Target: MTLIVNGEKIEDSIIQQEAERLRPSYEQAFKDMDPKEREAQLLDWSRENVIERVLINQEAKKNDDPIPEAPRARPESSCESSAH
Starting binder: QVQLQESGGGLVQPGGSLRLSCAASGSGFRIVMAGWYRQAPGKQREQVATITFNGNTNYADSVKGRFTISRDNAKNTVYLQMNSLKPEDTAVYYCNAWTDDEDDGFSESWGQGTQVTVSS

Backbone model:
Amino acid sequence: MTLIVNGEKIEDSIIQQEAERLRPSYEQAFKDMDPKEREAQLLDWSRENVIERVLINQEAKKNDDPIPEAPRARPESSCESSAH
Amino acid sequence: QVQLQESGGGLVQPGGSLRLSCAASGSGFRIVMAGWYRQAPGKQREQVATITFNGNTNYADSVKGRFTISRDNAKNTVYLQMNSLKPEDTAVYYCNAWTDDEDDGFSESWGQGTQVTVSS
Repeated sequence: MTLIVNGEKIEDSIIQQEAERLRPSYEQAFKDMDPKEREAQLLDWSRENVIERVLINQEAKKNDDPIPEAPRARPESSCESSAH
Repeated sequence: QVQLQESGGGLVQPGGSLRLSCAASGSGFRIVMAGWYRQAPGKQREQVATITFNGNTNYADSVKGRFTISRDNAKNTVYLQMNSLKPEDTAVYYCNAWTDDEDDGFSESWGQGTQVTVSS
């Protein structure tokens, strides 16, 4: 299943890049967690971060200039499924 | 900067129940993992329960079956339901959260603590 955010396709490589950015801090923070669960949680959190960033950039495009970052997440419209 | 505020502590008889709340305030953050820790006088702080952003929980053996951690993401609030309380549960209970914040990145915050006393 491909991750799609309001019609914008997100490549798996983008999620993996985010995971590698977070990995040093995440593994230090959760060093007592089972490593297998920790890896799964890191990937899930990385996906959430990418979705949030994409949503913020999409909202910014309604103005003249993109806003490279935003302080808030909008998760309720962050993922679409083409189930029908 | 994330600030954590605990509430719900107090004096209760053995066998009683309390519900602790931890409200996270601030802007521009999301909670990755939260938990409750406790410290009795003269002892090291110990983990009681943790919950991740996707609902996975972990409990100390001493509280399994009696305590339940939960969260309300819409309110940025974490709860600890404590049932069947025993005198050995007497401690200051601290809320802890790991947050992801655009400005501060991945960081840990602690509340100031709330006293729970289980005594007849």

The target is a trigger factor C-terminal domain-containing protein from a marine sediment metagenome, and the binder is a nanobody. Residues are numbered sequentially along each chain as shown. Every structure and outcome here is computed; none has been tested at the bench.

The site is mostly helical. One helical stretch of the target supplies E18, R21, L22, S25, Y26, A29 and F30; another supplies Q41, D44, W45, E48, N49 and E52. The target's M33 lies in a loop between them. The surface thus offers exposed aromatics, F30 and W45 above all, ringed by polar and charged groups.

In the starting model, the binder's CDR1 places R30 against W45 and E52, with a salt bridge to E52 and an H-bond to N49. V32 rests on F30 and W45, and the binder's own M33 on F30. In CDR2, T52 touches Q41, F53 lies against D44 and W45, and N54 H-bonds to Q41 and D44. In CDR3, W98 covers A29 and F30, D100 H-bonds to W45, and F106 spans S25, Y26, A29 and F30. This design is the first running best.

## Variant 1: I31->V and M33->F

Both substitutions fall in the binder's CDR1. Together they are predicted to destabilize the complex, and the running best stays as it is. Before the change, I31 only grazes W45, while M33 sits on the target's F30. Afterwards the model no longer places either residue with confidence. A likely reason is that the rigid ring of phenylalanine fits less easily against F30 than flexible methionine does.

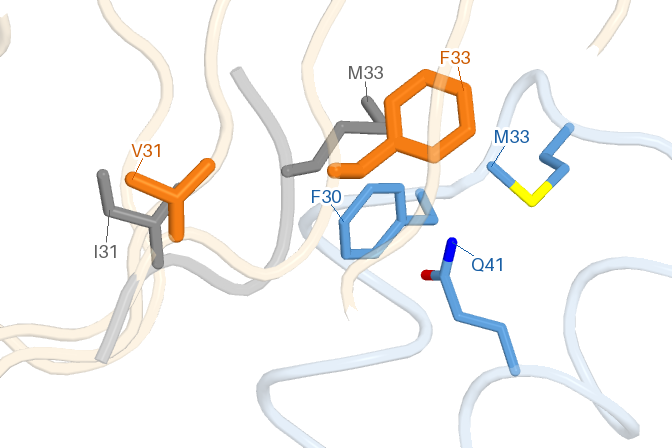
Binder substitutions M33->F and I31->V near target residues F30, M33 and Q41, with the old side chains in gray, the new ones in orange and the target in blue. Here and below, any dashes link polar atoms that lie close in one sampled model; the text goes by what most predictions agree on, which may be fewer bonds.

## Variant 2: F53->N and N54->T

These neighbors sit in CDR2, facing the Q41 to W45 stretch. The pair is expected to hurt binding, so neither is carried forward. F53 had covered D44 and W45, and N54 had H-bonded to Q41 and D44; neither set of contacts can be relied on in the new model. Asparagine at 53 probably gives up the greasy, aromatic surface that suits W45.

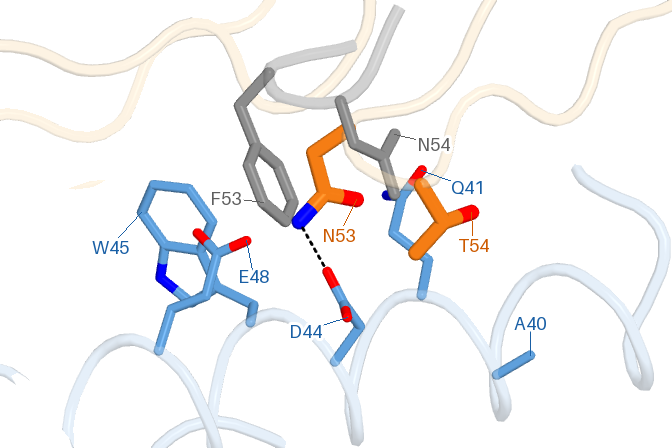
Binder substitutions F53->N and N54->T near target residues A40, Q41, D44, W45 and E48.

## Variant 3: V32->M and M33->N

Two adjacent CDR1 residues change here. The complex is predicted to be strongly destabilized, and the running best is kept. V32 had bridged F30 and W45, and M33 had rested on F30. With the substitutions, no trustworthy placement remains for either. Asparagine is short and polar, so it probably offers F30 less than methionine did, though the pair cannot be separated.

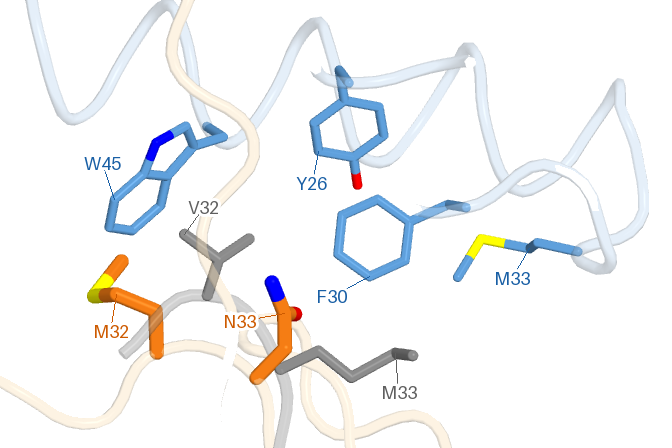
Binder substitutions V32->M and M33->N, laid onto the earlier design's pose, near target residues Y26, F30, M33 and W45.

## Variant 4: M33->I and N54->F

One substitution is in CDR1, the other in CDR2. The prediction is a less stable complex, and the running best does not change. M33 loses its dependable contact with F30, and N54 its H-bonds to Q41 and D44. Phenylalanine's side chain cannot H-bond, which probably leaves those two polar target residues unsatisfied. What isoleucine contributes is unclear.

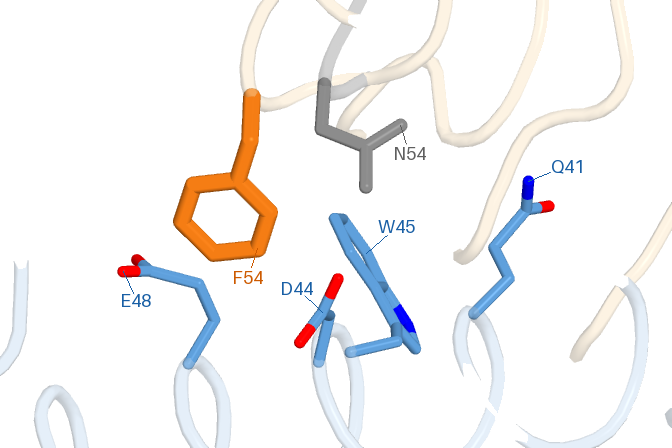
Binder substitution N54->F near target residues Q41, D44, W45 and E48.

## Variant 5: F53->V and F106->Q

This variant trims an aromatic side chain from CDR2 and another from CDR3. It is expected to hurt badly, and both phenylalanines stay in the running best. F53 had served D44 and W45; F106 had covered S25, Y26, A29 and F30. The new model holds neither region firmly. Polar glutamine is probably a poor match for the greasy part of that second patch, while valine offers W45 less surface than phenylalanine.

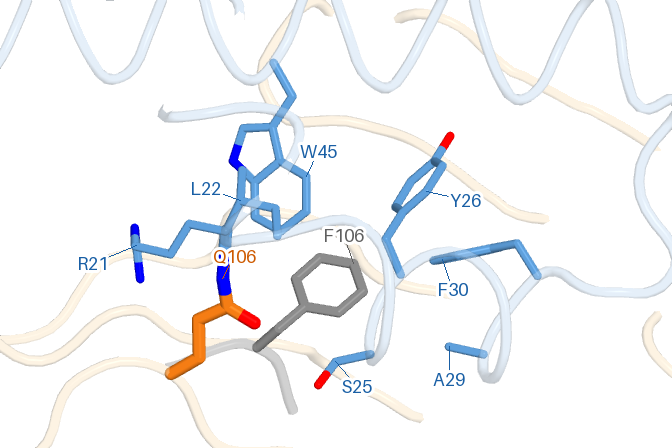
Binder substitution F106->Q near target residues R21, L22, S25, Y26, A29, F30 and W45.

## Variant 6: R30->I and F53->Y

Here a CDR1 charge is removed and a CDR2 ring gains a hydroxyl. The pair is predicted to destabilize the complex, leaving the running best in place. R30 had paired with E52, H-bonded to N49 and lain on W45. Isoleucine can make neither the salt bridge nor the H-bond, a plausible source of the loss. F53 changes less, since tyrosine keeps the ring, and its share of the result is unknown.

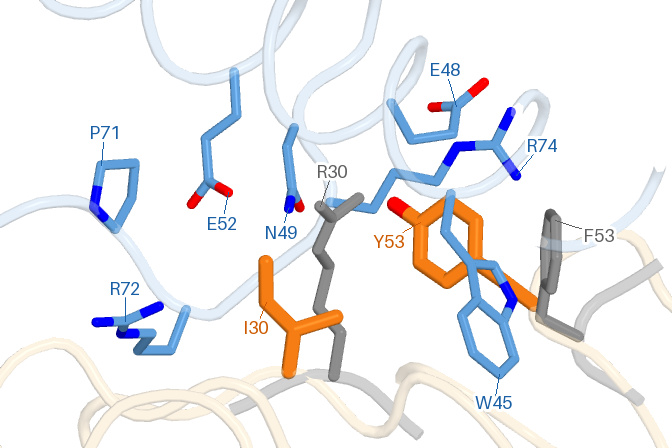
Binder substitutions F53->Y and R30->I near target residues W45, E48, N49, E52, P71, R72 and R74.

## Variant 7: R30->I and I31->L

R30->I appears again, now beside a change of shape at 31. Binding is expected to suffer, and the running best carries on with R30 and I31. The arginine's links to E52, N49 and W45 are again replaced by an uncertain placement. Losing the positive charge opposite E52 remains a reasonable explanation. I31 made only slight contact with W45, so the contacts say little about leucine there.

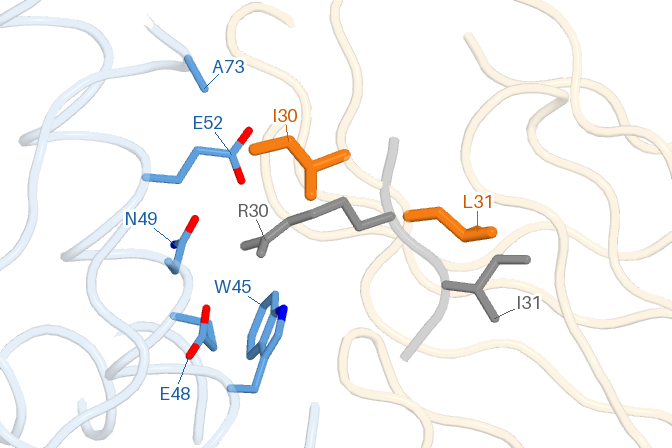
Binder substitutions R30->I and I31->L near target residues W45, E48, N49, E52 and A73.

## Variant 8: V32->M and E102->G

V32->M returns, this time with a CDR3 substitution. The predicted effect is essentially neutral, and the running best is retained. M32 reaches further than valine, touching Y26 and Q41 as well as F30 and W45. E102 had no steady target contact, and G102 only brushes R21. Meanwhile, F106 lets go of S25 and A29. The gains around 32 may simply be offset by these losses in CDR3.

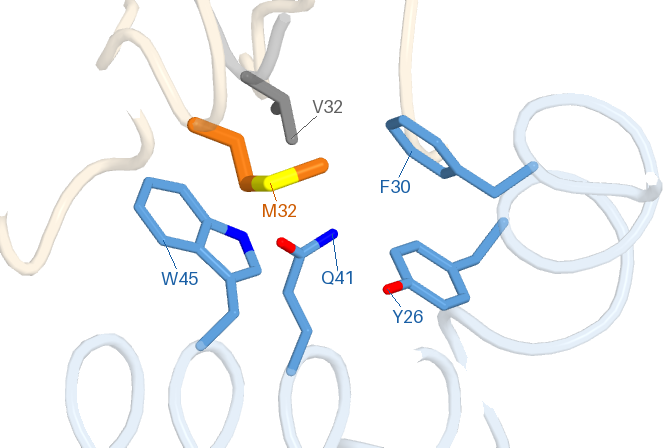
Binder substitution V32->M near target residues Y26, F30, Q41 and W45.

## Variant 9: I31->L and N54->F

Both substitutions have appeared before, in other pairs. Combined, they are predicted to weaken the complex, and neither enters the running best. I31's light touch on W45 and N54's H-bonds to Q41 and D44 both give way to unreliable placement. As before, a side chain with no H-bonding ability is probably ill suited to the Q41 and D44 pair.

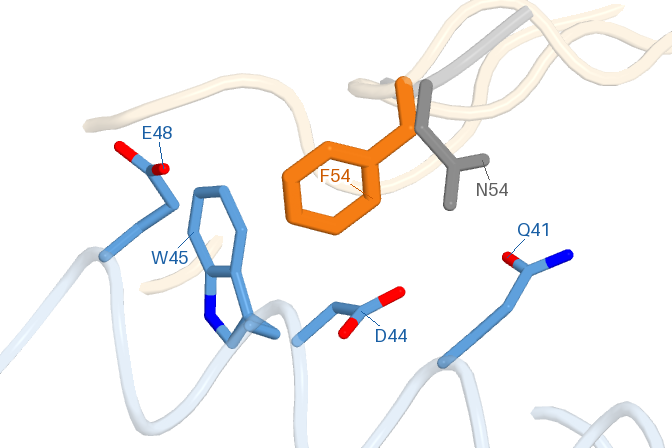
Binder substitution N54->F near target residues Q41, D44, W45 and E48.

## Variant 10: M33->Q and W98->V

A CDR1 residue and a CDR3 residue change, both of them next to F30. The complex is predicted to be strongly stabilized, and the variant becomes the running best. Q33 still rests on F30. V98 also keeps F30 but gives up A29, which F106 releases too. The contact list shrinks, so it does not explain the gain; relief of crowding by the smaller valine is one possibility. Credit belongs to the pair.

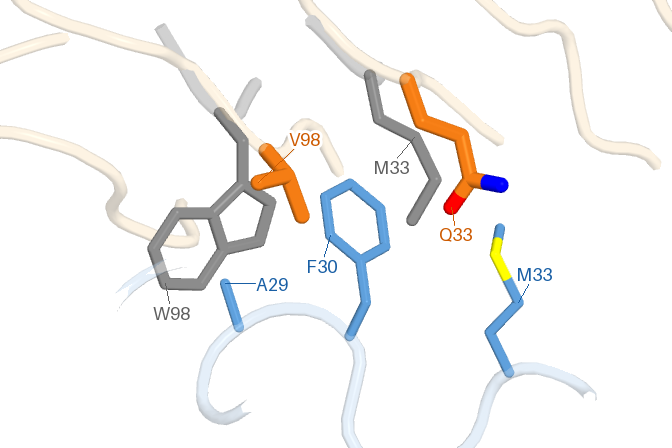
Binder substitutions M33->Q and W98->V near target residues A29, F30 and M33.

## Variant 11: Q33->F and D100->L

Starting now from Q33 and V98, this variant alters CDR1 and CDR3. It is expected to hurt severely, and the running best holds. Q33 had sat on F30, while D100 had both H-bonded to W45 and lain against it. Neither new residue is placed with confidence. Leucine cannot replace the H-bond to W45, which probably contributes to the loss.

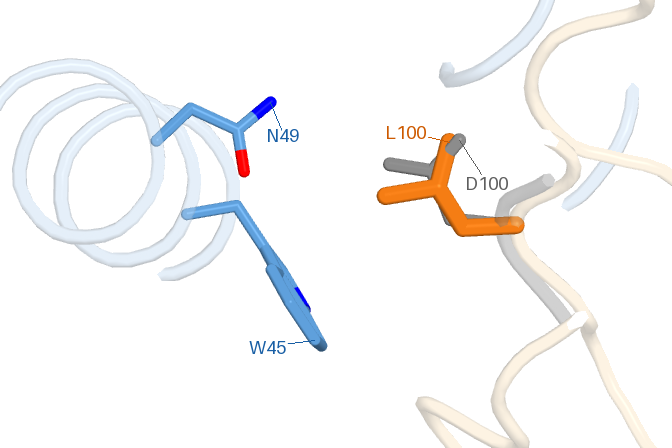
Binder substitution D100->L near target residues W45 and N49.

## Variant 12: D100->G and F106->S

Two CDR3 side chains are cut back. The prediction is a large loss of stability, and both residues stay as they were in the running best. D100 had its H-bond to W45; F106, in the current pose, had covered L22, S25, Y26 and W45. Glycine has no side chain to H-bond with, and serine is small and polar where F106 had offered a broad greasy face. Either loss could matter.

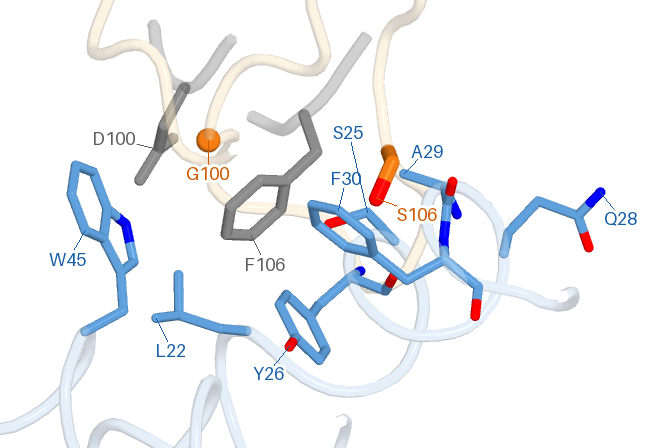
Binder substitutions F106->S and D100->G, laid onto the earlier design's pose, near target residues L22, S25, Y26, Q28, A29, F30 and W45.

## Variant 13: T52->N and D100->E

CDR2 and CDR3 each take on a new polar side chain. Together they are expected to help, and this variant becomes the running best. T52 had only skimmed Q41, whereas N52 H-bonds to it. E100 keeps D100's H-bond and contact with W45 and adds an H-bond to N49. The backbone of F106 also gains an H-bond to S25. Glutamate's extra length probably lets it serve W45 and N49 at once.

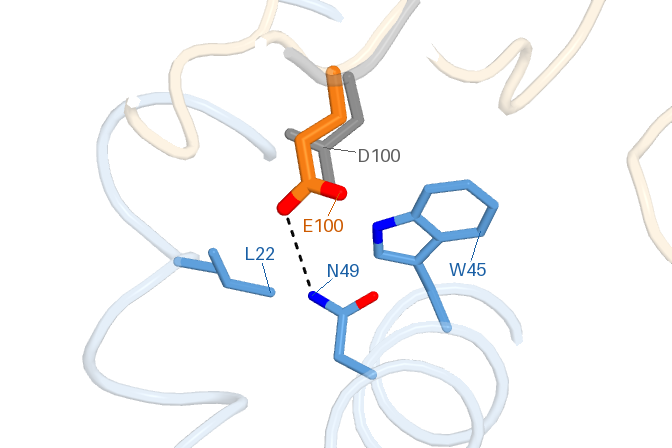
Binder substitution D100->E near target residues L22, W45 and N49.

## Variant 14: D104->Y and F106->Y

Two tyrosines enter CDR3. The pair is predicted to destabilize the complex, so D104 and F106 remain in the running best. D104 had formed a salt bridge with R21; Y104 still touches R21 and L22 and H-bonds to R72, but carries no charge. Y106 keeps all of F106's contacts and adds an H-bond to W45. The binder shifts, though: R30 comes near the like-charged R74, and N54 loses its H-bond to D44, while Q33 gains one to Q41. The lost salt bridge may outweigh the new H-bonds.

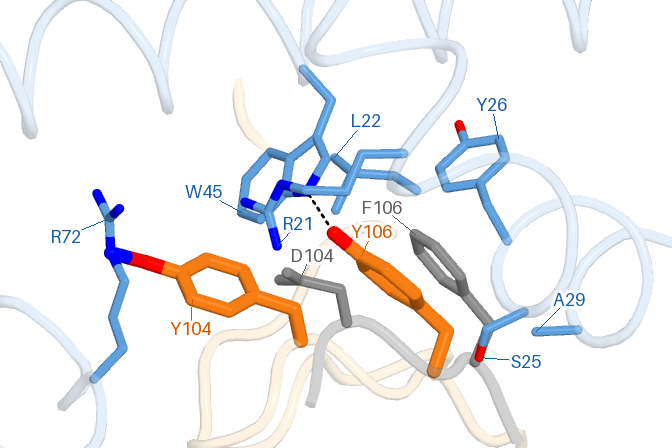
Binder substitutions F106->Y and D104->Y near target residues R21, L22, S25, Y26, A29, W45 and R72.

## Variant 15: V32->I and F106->V

One greasy side chain grows in CDR1 as another shrinks in CDR3. The complex is predicted to be more stable, and the variant becomes the running best. I32 keeps F30 and W45 and adds Y26 and Q41. V106 gives up L22 and W45 but stays on S25 and Y26, with its backbone H-bond to S25 intact. E100 gains a salt bridge with R21, at the price of sitting near the like-charged E18. The wider reach of I32 probably helps compensate for the smaller V106.

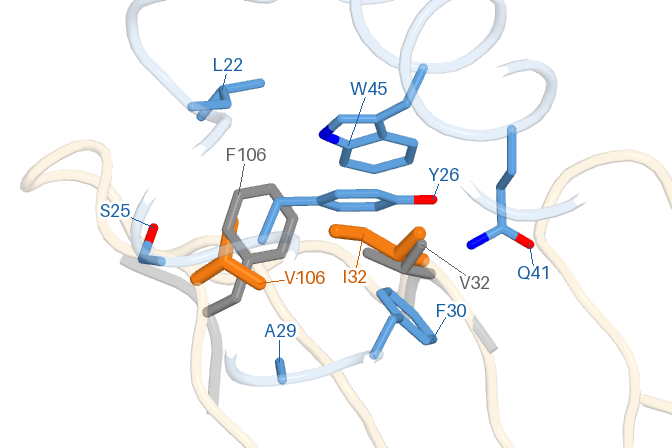
Binder substitutions F106->V and V32->I near target residues L22, S25, Y26, A29, F30, Q41 and W45.

## Variant 16: I32->V and V98->L

This variant restores valine at 32 and enlarges the side chain at 98. It is expected to hurt greatly, and the running best stands. V32 loses Y26 and Q41. L98 gains A29 while keeping F30, yet the pose shifts: N52 and N54 drop their H-bonds to Q41 and D44, and V106 trades S25 for A29. The extra bulk at 98 may be what disturbs the fit, but reverting I32 could contribute as well.

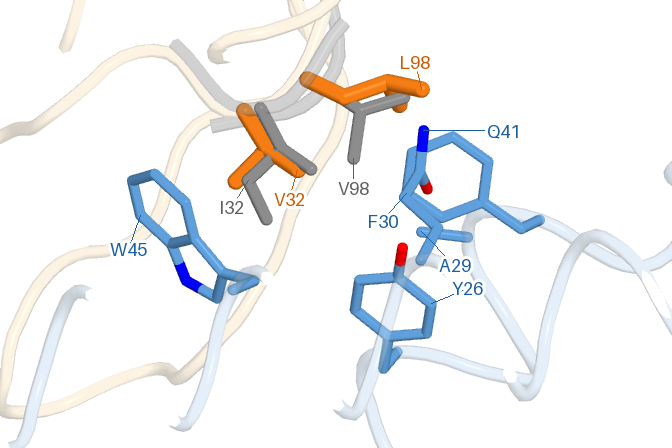
Binder substitutions I32->V and V98->L near target residues Y26, A29, F30, Q41 and W45.

## The final design

The overall best is the variant with I32 and V106. Relative to the starting binder it carries V32->I, M33->Q, T52->N, W98->V, D100->E and F106->V, and it is predicted to be far more stable in complex.

Final binder: QVQLQESGGGLVQPGGSLRLSCAASGSGFRIIQAGWYRQAPGKQREQVATINFNGNTNYADSVKGRFTISRDNAKNTVYLQMNSLKPEDTAVYYCNAVTEDEDDGVSESWGQGTQVTVSS

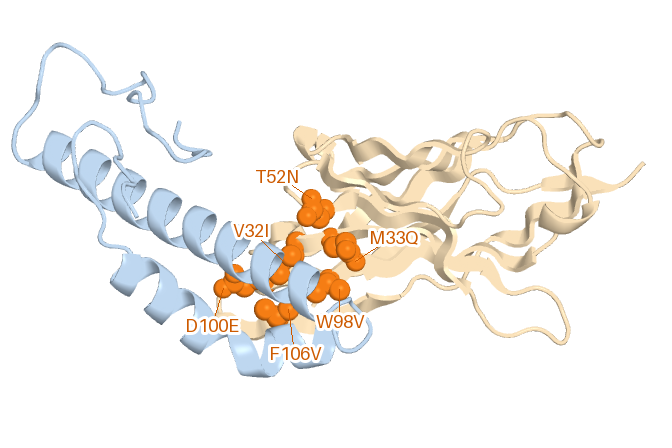
The whole final complex, with the target in pale blue, the binder in pale orange and the side chains that differ from the start as orange spheres.

## What this target wants from a binder

Every variant changes two residues, so these lessons describe what the predictions favor, not the proven worth of any single substitution.

The two target aromatics, F30 and W45, want greasy contact that fits closely. At 32, isoleucine appears in the best design and spans both, along with Y26 and Q41; methionine reaches as far without a predicted gain. At 53, keep phenylalanine against W45: asparagine, valine and tyrosine all appear in weaker variants. At 98, compact valine is favored over tryptophan and leucine, although its partners changed too.

The polar rim wants matched partners. R30 should stay, facing E52 and N49, since both variants with isoleucine there lose ground. N52 and N54 suit Q41 and D44, and phenylalanine or threonine at 54 is best avoided. At 100, an acidic side chain long enough to reach W45, N49 and R21 is favored, whereas leucine and glycine accompany large losses. D104 is worth keeping for its pairing with R21.

Two positions resist a simple rule. At 33, glutamine is favored, but asparagine, isoleucine and phenylalanine all sit in weaker variants, so polarity alone is not the answer. At 106, valine does best beside S25 and Y26, while glutamine and serine accompany large losses and tyrosine a lesser one; a modest greasy side chain looks safest. Position 31 makes little contact, and neither valine nor leucine appears in an improved variant, so isoleucine is the cautious choice.

Above all, more contacts do not guarantee a better prediction. Avoid bulk that shifts the pose, and avoid giving up charge pairs or H-bonds along the rim.